# Mutating a minibinder against the lipoprotein Blc

The target is the bacterial outer membrane lipoprotein Blc.

Target sequence: MKIYWFLLVFCFYGCTISLDGPEQPVKYVDLEKFMGKWYVIAFTPTFVDEGAENGIETYRLGEDGNIEIEYTFSIDGEFESHLQTGIVQPEPSNAKWRLKYNWLLSFDYYLIVEIDPEYEYTVIGVPDRSYVWVMSREKKMDEKLLVEILTRLKERGYDMEKIERMKFST

Starting binder sequence: PSKQQRKDVRNLVKLYAKAARWLEKRGRLSAELAEIGRRVARLKGMAERNEDVDAEEIKELVERIQRLAQ

Here is the predicted structure of the unmutated complex.
């Protein structure tokens, strides 16, 4: 009986961890190096950004340690700007954030799951691997590199049929 | 209503429209989505009539829309 109750508590906590999901962030991100502009190269569309072109995420570190996030894109020539706040979780990686969306999908955690050693590209996921963003400091990514990244995402369990490439106009 | 309240209602209307299209394309229309739609329409009408709107109701509807469209 008492082991059963402890197992239920751990199962519920483990179910919460399972809702946090199998995805794991990288071990460390230098938040200051991560800040600035990121071009979305490939992504899983949400109901908000389906059909988006020219997707850009701009990150700024606030004085309180929170991350100010602006996501901009156009749909059918109509510009959109969406503001969010990333709350960096109290753990050593800096790579797990809780998001506060005003007008977008609310996820439990935003995970930095890959970071280039030179901070030239990054891959952002969510715990259950239902969404991903591949981002670069440049509008274009080397095709061989992008294929390698997408191959790793497939191996990790992302649904490749839901991932789209962002289109950038001049 | 305040300038911010009018902006929030316009944004709520746009968010609902995006969610409704997304869910319709995926065969996921529901009675809850229809109820949210009626509440969004009421808030839109209130704003158009220069009536104050409840910011907490706007927040609640945004959260419900987000949950439905996941």
């Amino acid at each position: 009986m008492k082991i059963y109750w402890f197992l239920l508590v751990f199962c519920f906590y483990g179910c919460t961890i399972s809702l946090d999901g199998p995805e794991q962030p990288v071990k460390y991100v230098d938040l200051e190096k991560f800040m600035g502009k990121w071009y979305v190269i490939a992504f899983t569309p949400t109901f908000v950004d389906e059909g988006a072109e020219n997707g850009i995420e701009t990150y700024r570190l606030g004085e309180d340690g929170n991350i100010e996030i602006e996501y901009t894109f156009s749909i059918d020539g109509e510009f959109e700007s969406h503001l969010q706040t990333g709350i960096v979780q109290p753990e050593p990686s800096n790579a797990k954030w809780r998001l506060k969306y005003n007008w977008l999908l609310s996820f439990d955690y935003y995970l930095i799951v890959e970071i280039d050693p030179e901070y030239e590209y990054t891959v952002i996921g969510v715990p259950d691997r239902s969404y991903v963003w591949v981002m670069s400091r440049e509008k274009k990514m080397d095709e061989k590199l992008l294929v390698e990244i997408l191959t790793r995402l497939k191996e990790r369990g992302y649904d490749m049929e839901k991932i789209e490439r962002m289109k950038f106009s001049t | 209503p305040s300038k911010q309240q009018r902006k929030d209602v316009r944004n709520l209307v746009k968010l609902y429209a995006k969610a409704a299209r997304w869910l319709e394309k995926r065969g996921r229309l529901s009675a809850e989505l229809a109820e949210i739609g009626r509440r969004v329409a009421r808030l839109k009408g209130m704003a158009e009539r220069n009536e104050d709107v409840d910011a907490e109701e706007i927040k609640e509807l945004v959260e419900r829309i987000q949950r439905l469209a996941q």

All structures and binding effects here are computed rather than measured, so they may be mistaken.

## Step 1: Leu33Phe + Gln66Val

In the binder, Leu33 on helix 2 has no steady target contact, while Gln66 on helix 3 rests against target Leu105. What do phenylalanine and valine do here?

Prediction: Predicted affinity increases, and this design replaces the start as the baseline. The binder shifts, with Val66 meeting target Phe47, Leu104 and Phe107, and binder Lys59 reaching target Trp103 as Asp8 leaves it. Valine plausibly suits this hydrophobic patch, though Phe33, still without a contact, could contribute indirectly.

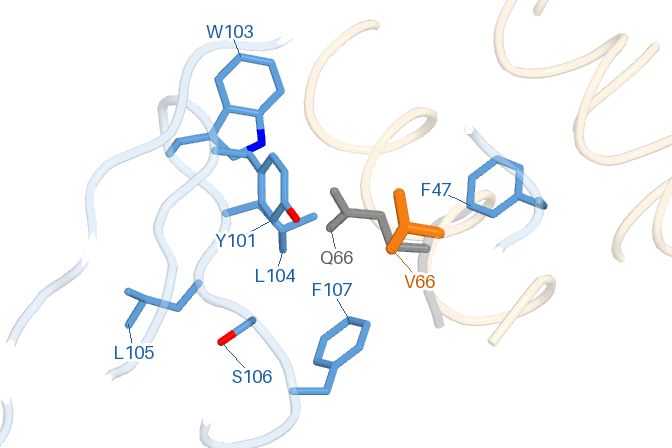
Gln66Val, with the old side chain gray, the new one orange and target residues, including Phe47, Leu104 and Phe107, blue. These views use one predicted model apiece and draw its polar contacts as dashes; the text follows the consensus of the predictions, so the two can differ.

## Step 2: Lys18Leu + Lys25Tyr

Binder Lys18 touches target Val48, hydrogen-bonds to its backbone and forms a salt bridge with Glu80. Binder Lys25 pairs with target Glu50. What if both become uncharged?

Prediction: This is expected to be a far weaker binder, so the baseline stays. No reliable bound arrangement emerges, perhaps because neither replacement can form a salt bridge.

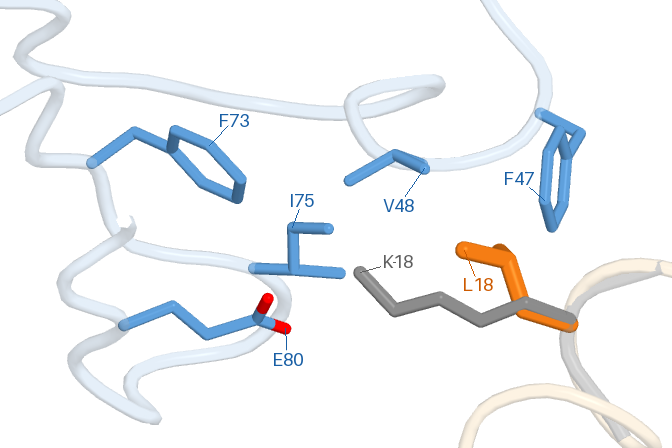
Lys18Leu beside target Val48 and Glu80.

## Step 3: Lys59Trp + Ala69Phe

On helix 3, Lys59 lies against target Trp103 and Ala69 against target Phe47. How do two aromatic replacements fare?

Prediction: Predicted affinity decreases sharply, and neither is kept. Trp59 touches target Tyr101 and Trp103, and Phe69 still meets Phe47. However, the binder shifts, gaining some contacts while Trp22 loses target Thr46 and Glu50, and Arg26 loses its salt bridge. The added bulk may displace helix 1.

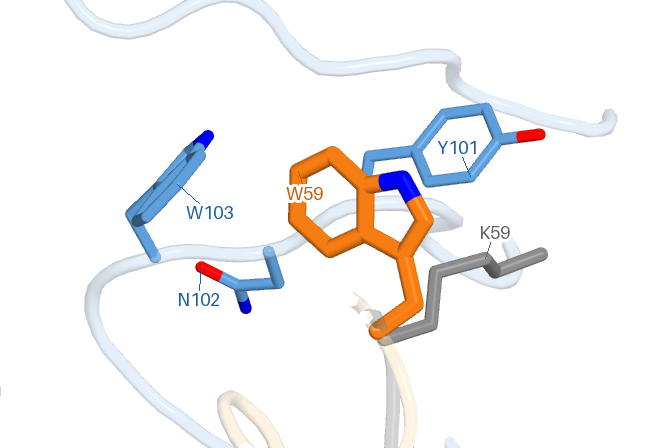
Lys59Trp near target Tyr101 and Trp103.

## Step 4: Val62His + Val66Ile

Binder Val62 touches target Trp103, and Val66 touches target Phe47, Leu104 and Phe107. What follows from enlarging both?

Prediction: A much weaker binder is expected, and the valines stay. His62 contacts target Tyr101 and Trp103, but Ile66 retains only Leu104. This surface may prefer compact nonpolar side chains, though either mutation could be responsible.

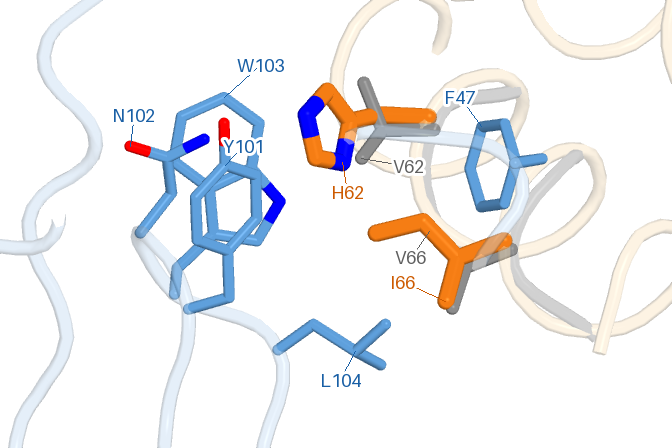
Val62His + Val66Ile with target Phe47, Tyr101, Trp103 and Leu104.

## Step 5: Ser2Thr

Ser2, in the binder's opening loop, makes no lasting target contact. Does an extra methyl group matter?

Prediction: Predicted affinity is essentially unchanged, and the baseline keeps serine. The binder moves, but Thr2 likewise finds no steady partner.

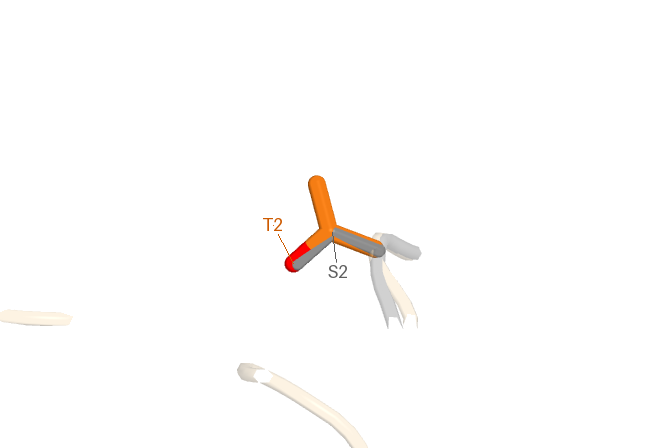
Ser2Thr, with no target residue close enough to draw.

## Step 6: Arg26Gln + Ala69Thr

Arg26 on helix 1 forms a salt bridge with target Glu50, and Ala69 meets target Phe47. What do neutral, polar replacements do?

Prediction: They greatly decrease predicted affinity and are dropped. Gln26 has no steady contact, while Thr69 stays against target Phe47. The lost charge pair is a likely cost, and threonine may also fit poorly beside the ring.

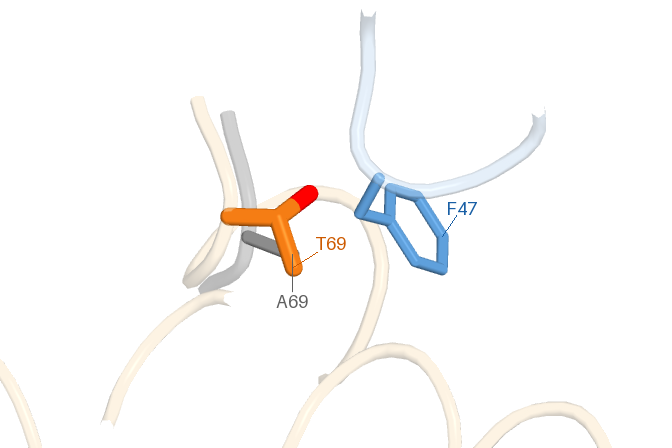
Ala69Thr beside target Phe47.

## Step 7: Asn11Leu

Asn11 on helix 1 has no steady target contact in the baseline. How does leucine compare?

Prediction: This is expected to be a stronger binder and becomes the baseline. Leu11 only grazes target Tyr101, Asn102 and Leu104, but a shift brings binder Asp8 onto target Trp103 and Lys18 onto target Phe47. The benefit may come from this repositioning more than from leucine's own contacts.

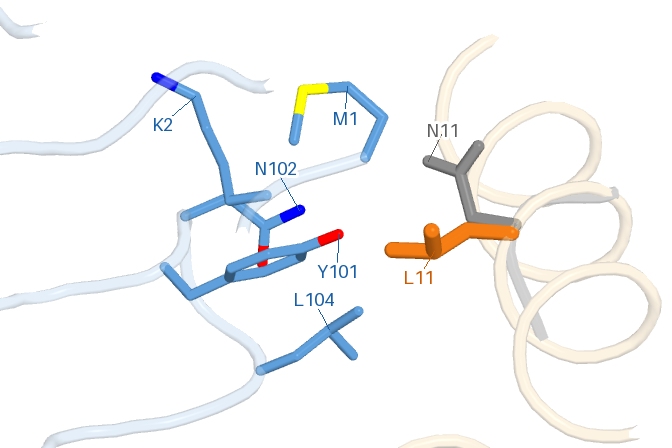
Asn11Leu near target Tyr101, Asn102 and Leu104.

## Step 8: Leu11Glu + Trp22Tyr

Binder Leu11 brushes the target loop around Asn102, while Trp22 covers target Pro45, Thr46, Phe47 and Glu50. What happens with an acid and a smaller ring?

Prediction: Predicted affinity decreases, leaving the baseline in place. Glu11 has no steady partner, Tyr22 misses target Pro45, and Lys18 slips off target Phe47. Both mutations plausibly reduce nonpolar packing.

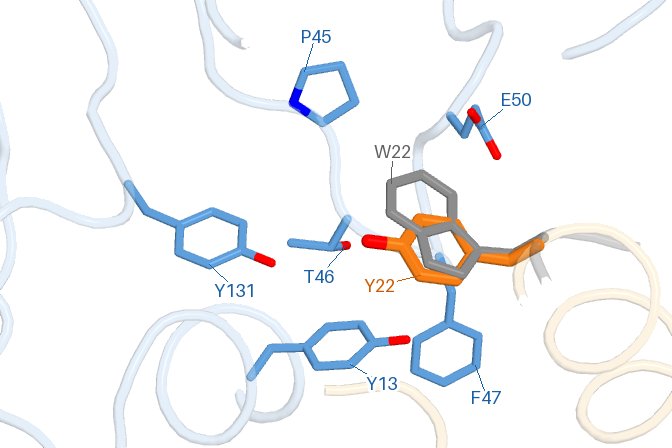
Trp22Tyr with target Pro45, Thr46, Phe47 and Glu50.

## Step 9: Arg26His + Ile58Tyr

Binder Arg26 pairs with target Glu50, and Ile58 on helix 3 just reaches target Leu104. How do rings fare at these positions?

Prediction: The variant is expected to be a far weaker binder and is set aside. Neither new residue holds a contact. Binder Asp8 leaves target Trp103, and Val66 trades target Phe47 for Ser106, which may compound the loss of the salt bridge.

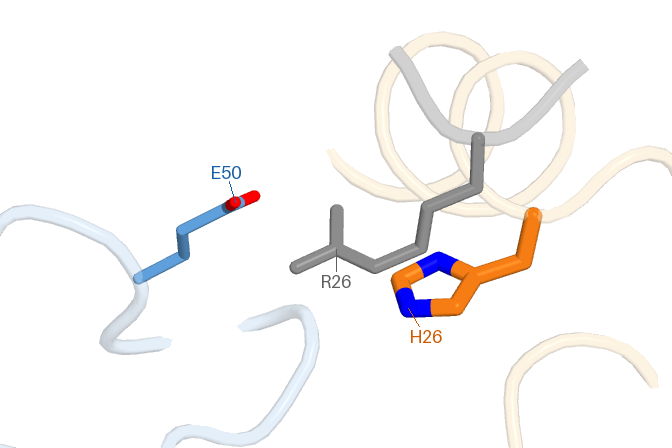
Arg26His near target Glu50.

## Step 10: Arg26His + Glu63Met

Glu63 on helix 3 lies against target Leu105. What if it becomes methionine while Arg26, the partner of target Glu50, becomes histidine?

Prediction: A weaker binder is expected, so the baseline stands. His26 lacks the salt bridge, but Met63 meets target Leu104, and binder Ile58 and Arg67 reach target Trp103 and Phe107, respectively. This packing may explain why the loss is smaller than in step 9.

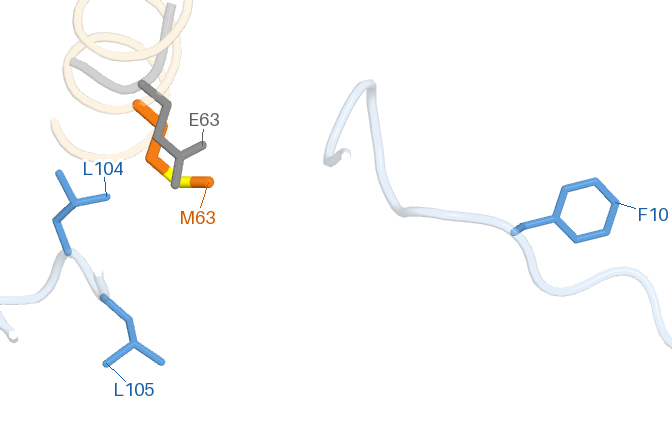
Glu63Met beside target Leu104 and Leu105.

## Step 11: Leu11Arg + Lys18Tyr

Binder Leu11 skims target Tyr101, Asn102 and Leu104, while Lys18 engages target Phe47, Val48 and Glu80. What do arginine and tyrosine bring?

Prediction: Predicted affinity decreases steeply, and both are discarded. Arg11 makes no steady contact. Tyr18 still lies against target Phe47 and Val48 and hydrogen-bonds to Glu80, but that probably cannot replace lysine's salt bridge and backbone hydrogen bond.

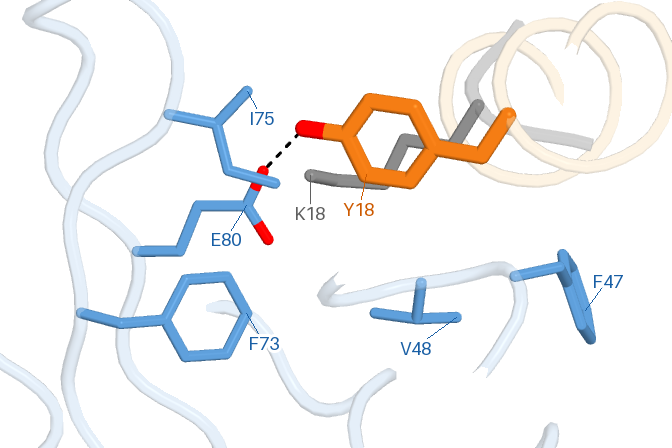
Lys18Tyr with target Phe47, Val48 and Glu80.

## Step 12: Ser2Thr + Leu15Phe

Binder Ser2 has no steady partner, and Leu15 on helix 1 touches target Phe47. What is the effect of enlarging each?

Prediction: Predicted affinity increases, and both mutations enter the baseline. Phe15 spans target Phe47, Val48 and Tyr101, and a shift brings binder Glu63 against target Trp103. Thr2 still lacks contacts and made little difference in step 5, so the ring's broader packing is the likely cause.

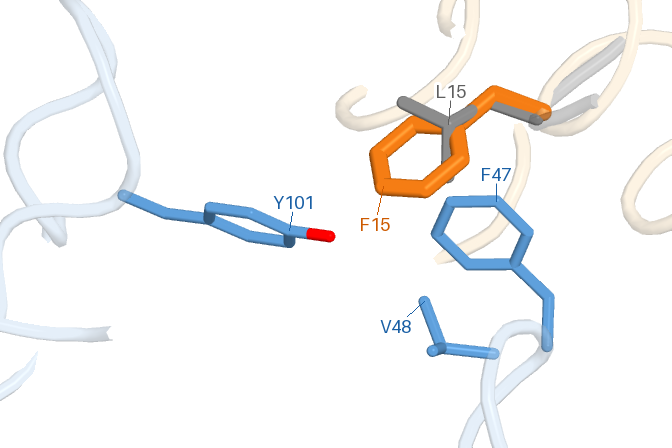
Leu15Phe among target Phe47, Val48 and Tyr101.

## Step 13: Lys18Ile + Lys59Leu

Binder Lys18 contacts target Phe47, Val48 and Glu80, and Lys59 leans on target Trp103. How do purely hydrophobic side chains compare?

Prediction: A far weaker binder is expected, and both lysines remain. The variant cannot be placed on the target with confidence. Losing the charged tip of Lys18 is a plausible cause, shared with steps 2 and 11.

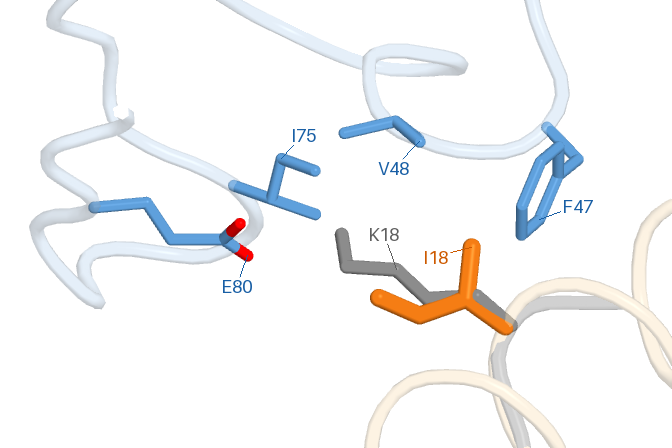
Lys18Ile near target Phe47, Val48 and Glu80.

## Step 14: Ala69Met

Ala69, at the end of helix 3, sits against target Phe47. What does a long, flexible side chain do there?

Prediction: This mutation alone greatly decreases predicted affinity, so alanine stays. The modelled binding position becomes uncertain, suggesting there is little spare room beside target Phe47.

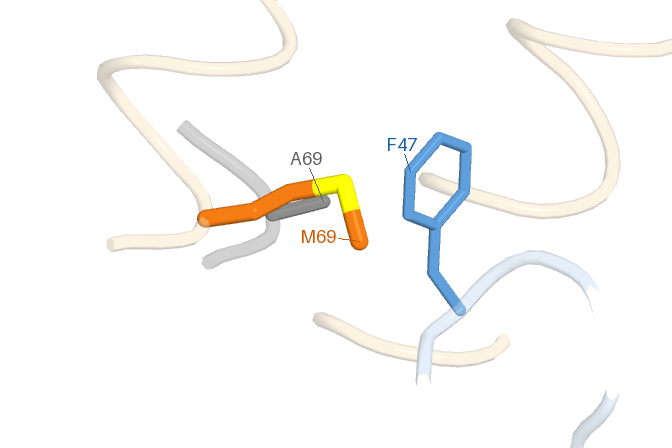
Ala69Met beside target Phe47.

## Step 15: Asp8Phe + Ala69Phe

Asp8 on helix 1 touches target Trp103, and Ala69 touches target Phe47. What if each of these target rings faces a phenylalanine?

Prediction: The baseline holds, as this is expected to be a much weaker binder with no dependable placement. Crowding at position 69 would fit steps 3 and 14, but the effect of Phe8 cannot be separated.

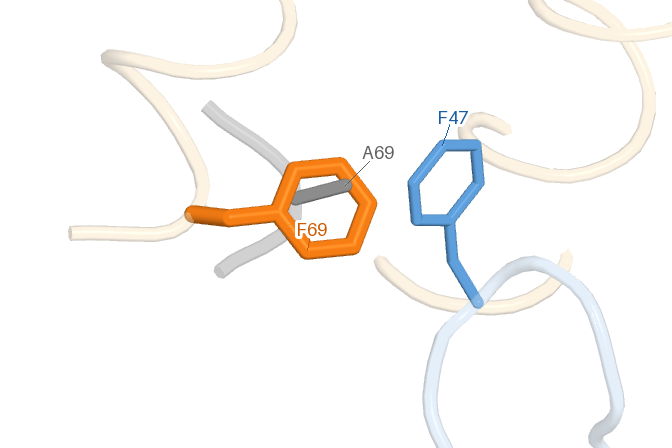
Ala69Phe next to target Phe47.

## Step 16: Leu11Ile + Ala19Pro

On helix 1, Leu11 now rests on target Trp103 and Ala19 on target Phe47. How do isoleucine and proline fare?

Prediction: There is a large decrease in predicted affinity, and neither is kept. No clear bound arrangement emerges. Proline lacks the backbone hydrogen a helix needs and may distort helix 1, although isoleucine could also contribute.

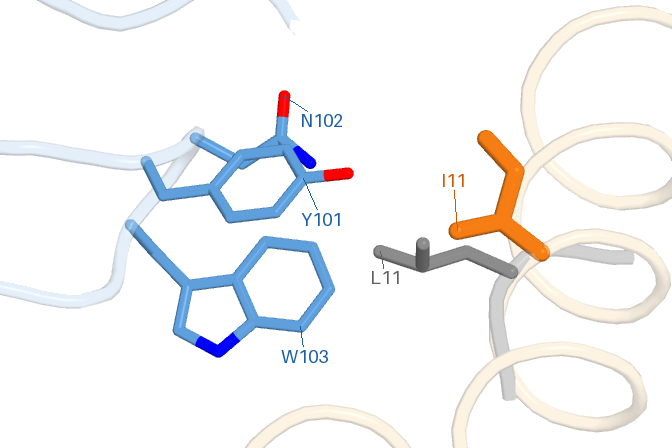
Leu11Ile near target Tyr101, Asn102 and Trp103.

## Step 17: Arg26Asn + Glu63Asp

Binder Arg26 pairs with target Glu50, and Glu63 lies along target Trp103 and Leu104. What follows from shortening both?

Prediction: Predicted affinity decreases sharply, and the baseline is retained. Neither replacement keeps a steady contact, probably because both lack reach and Asn26 also lacks a positive charge.

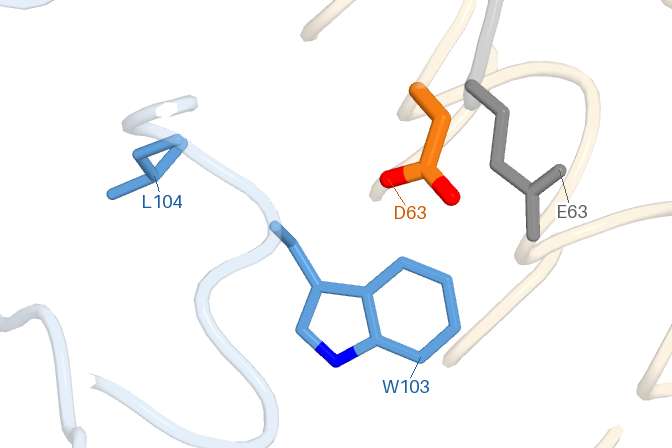
Glu63Asp beside target Trp103 and Leu104.

## Leu33Phe + Gln66Val + Asn11Leu + Ser2Thr + Leu15Phe

The best design carries the mutations from steps 1, 7 and 12. Its interface is confidently modelled, and it is expected to be a far stronger binder than the start.

Final sequence: PTKQQRKDVRLLVKFYAKAARWLEKRGRLSAEFAEIGRRVARLKGMAERNEDVDAEEIKELVERIVRLAQ

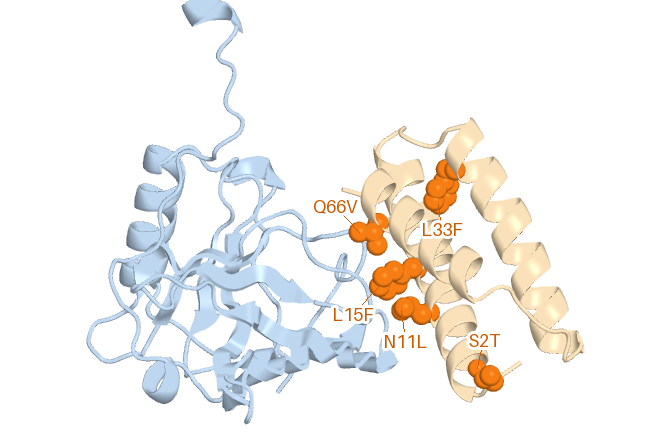
The final complex, with the target pale blue, the binder pale orange and side chains that differ from the start as orange spheres.

## What Blc wants from a binder

The predictions favor nonpolar packing by helices 1 and 3 against the target loops bearing Phe47 and Trp103. On the binder, that means aromatic Phe15 and Trp22, leucine at position 11 and compact valines at 62 and 66, with the long side chains of Lys59 and Glu63 lying against target Trp103.

They also favor long, positive side chains on helix 1: Lys18 for target Glu80 and the Val48 backbone, and Lys25 and Arg26 for target Glu50. Every variant lacking one has lower predicted affinity, though each carries a second mutation.

Binder positions 19 and 69, both against target Phe47, appear best left as alanine. The predictions argue against bulk at 69 and, less directly, against a charge at 11, proline within helix 1 or giving up the salt bridges.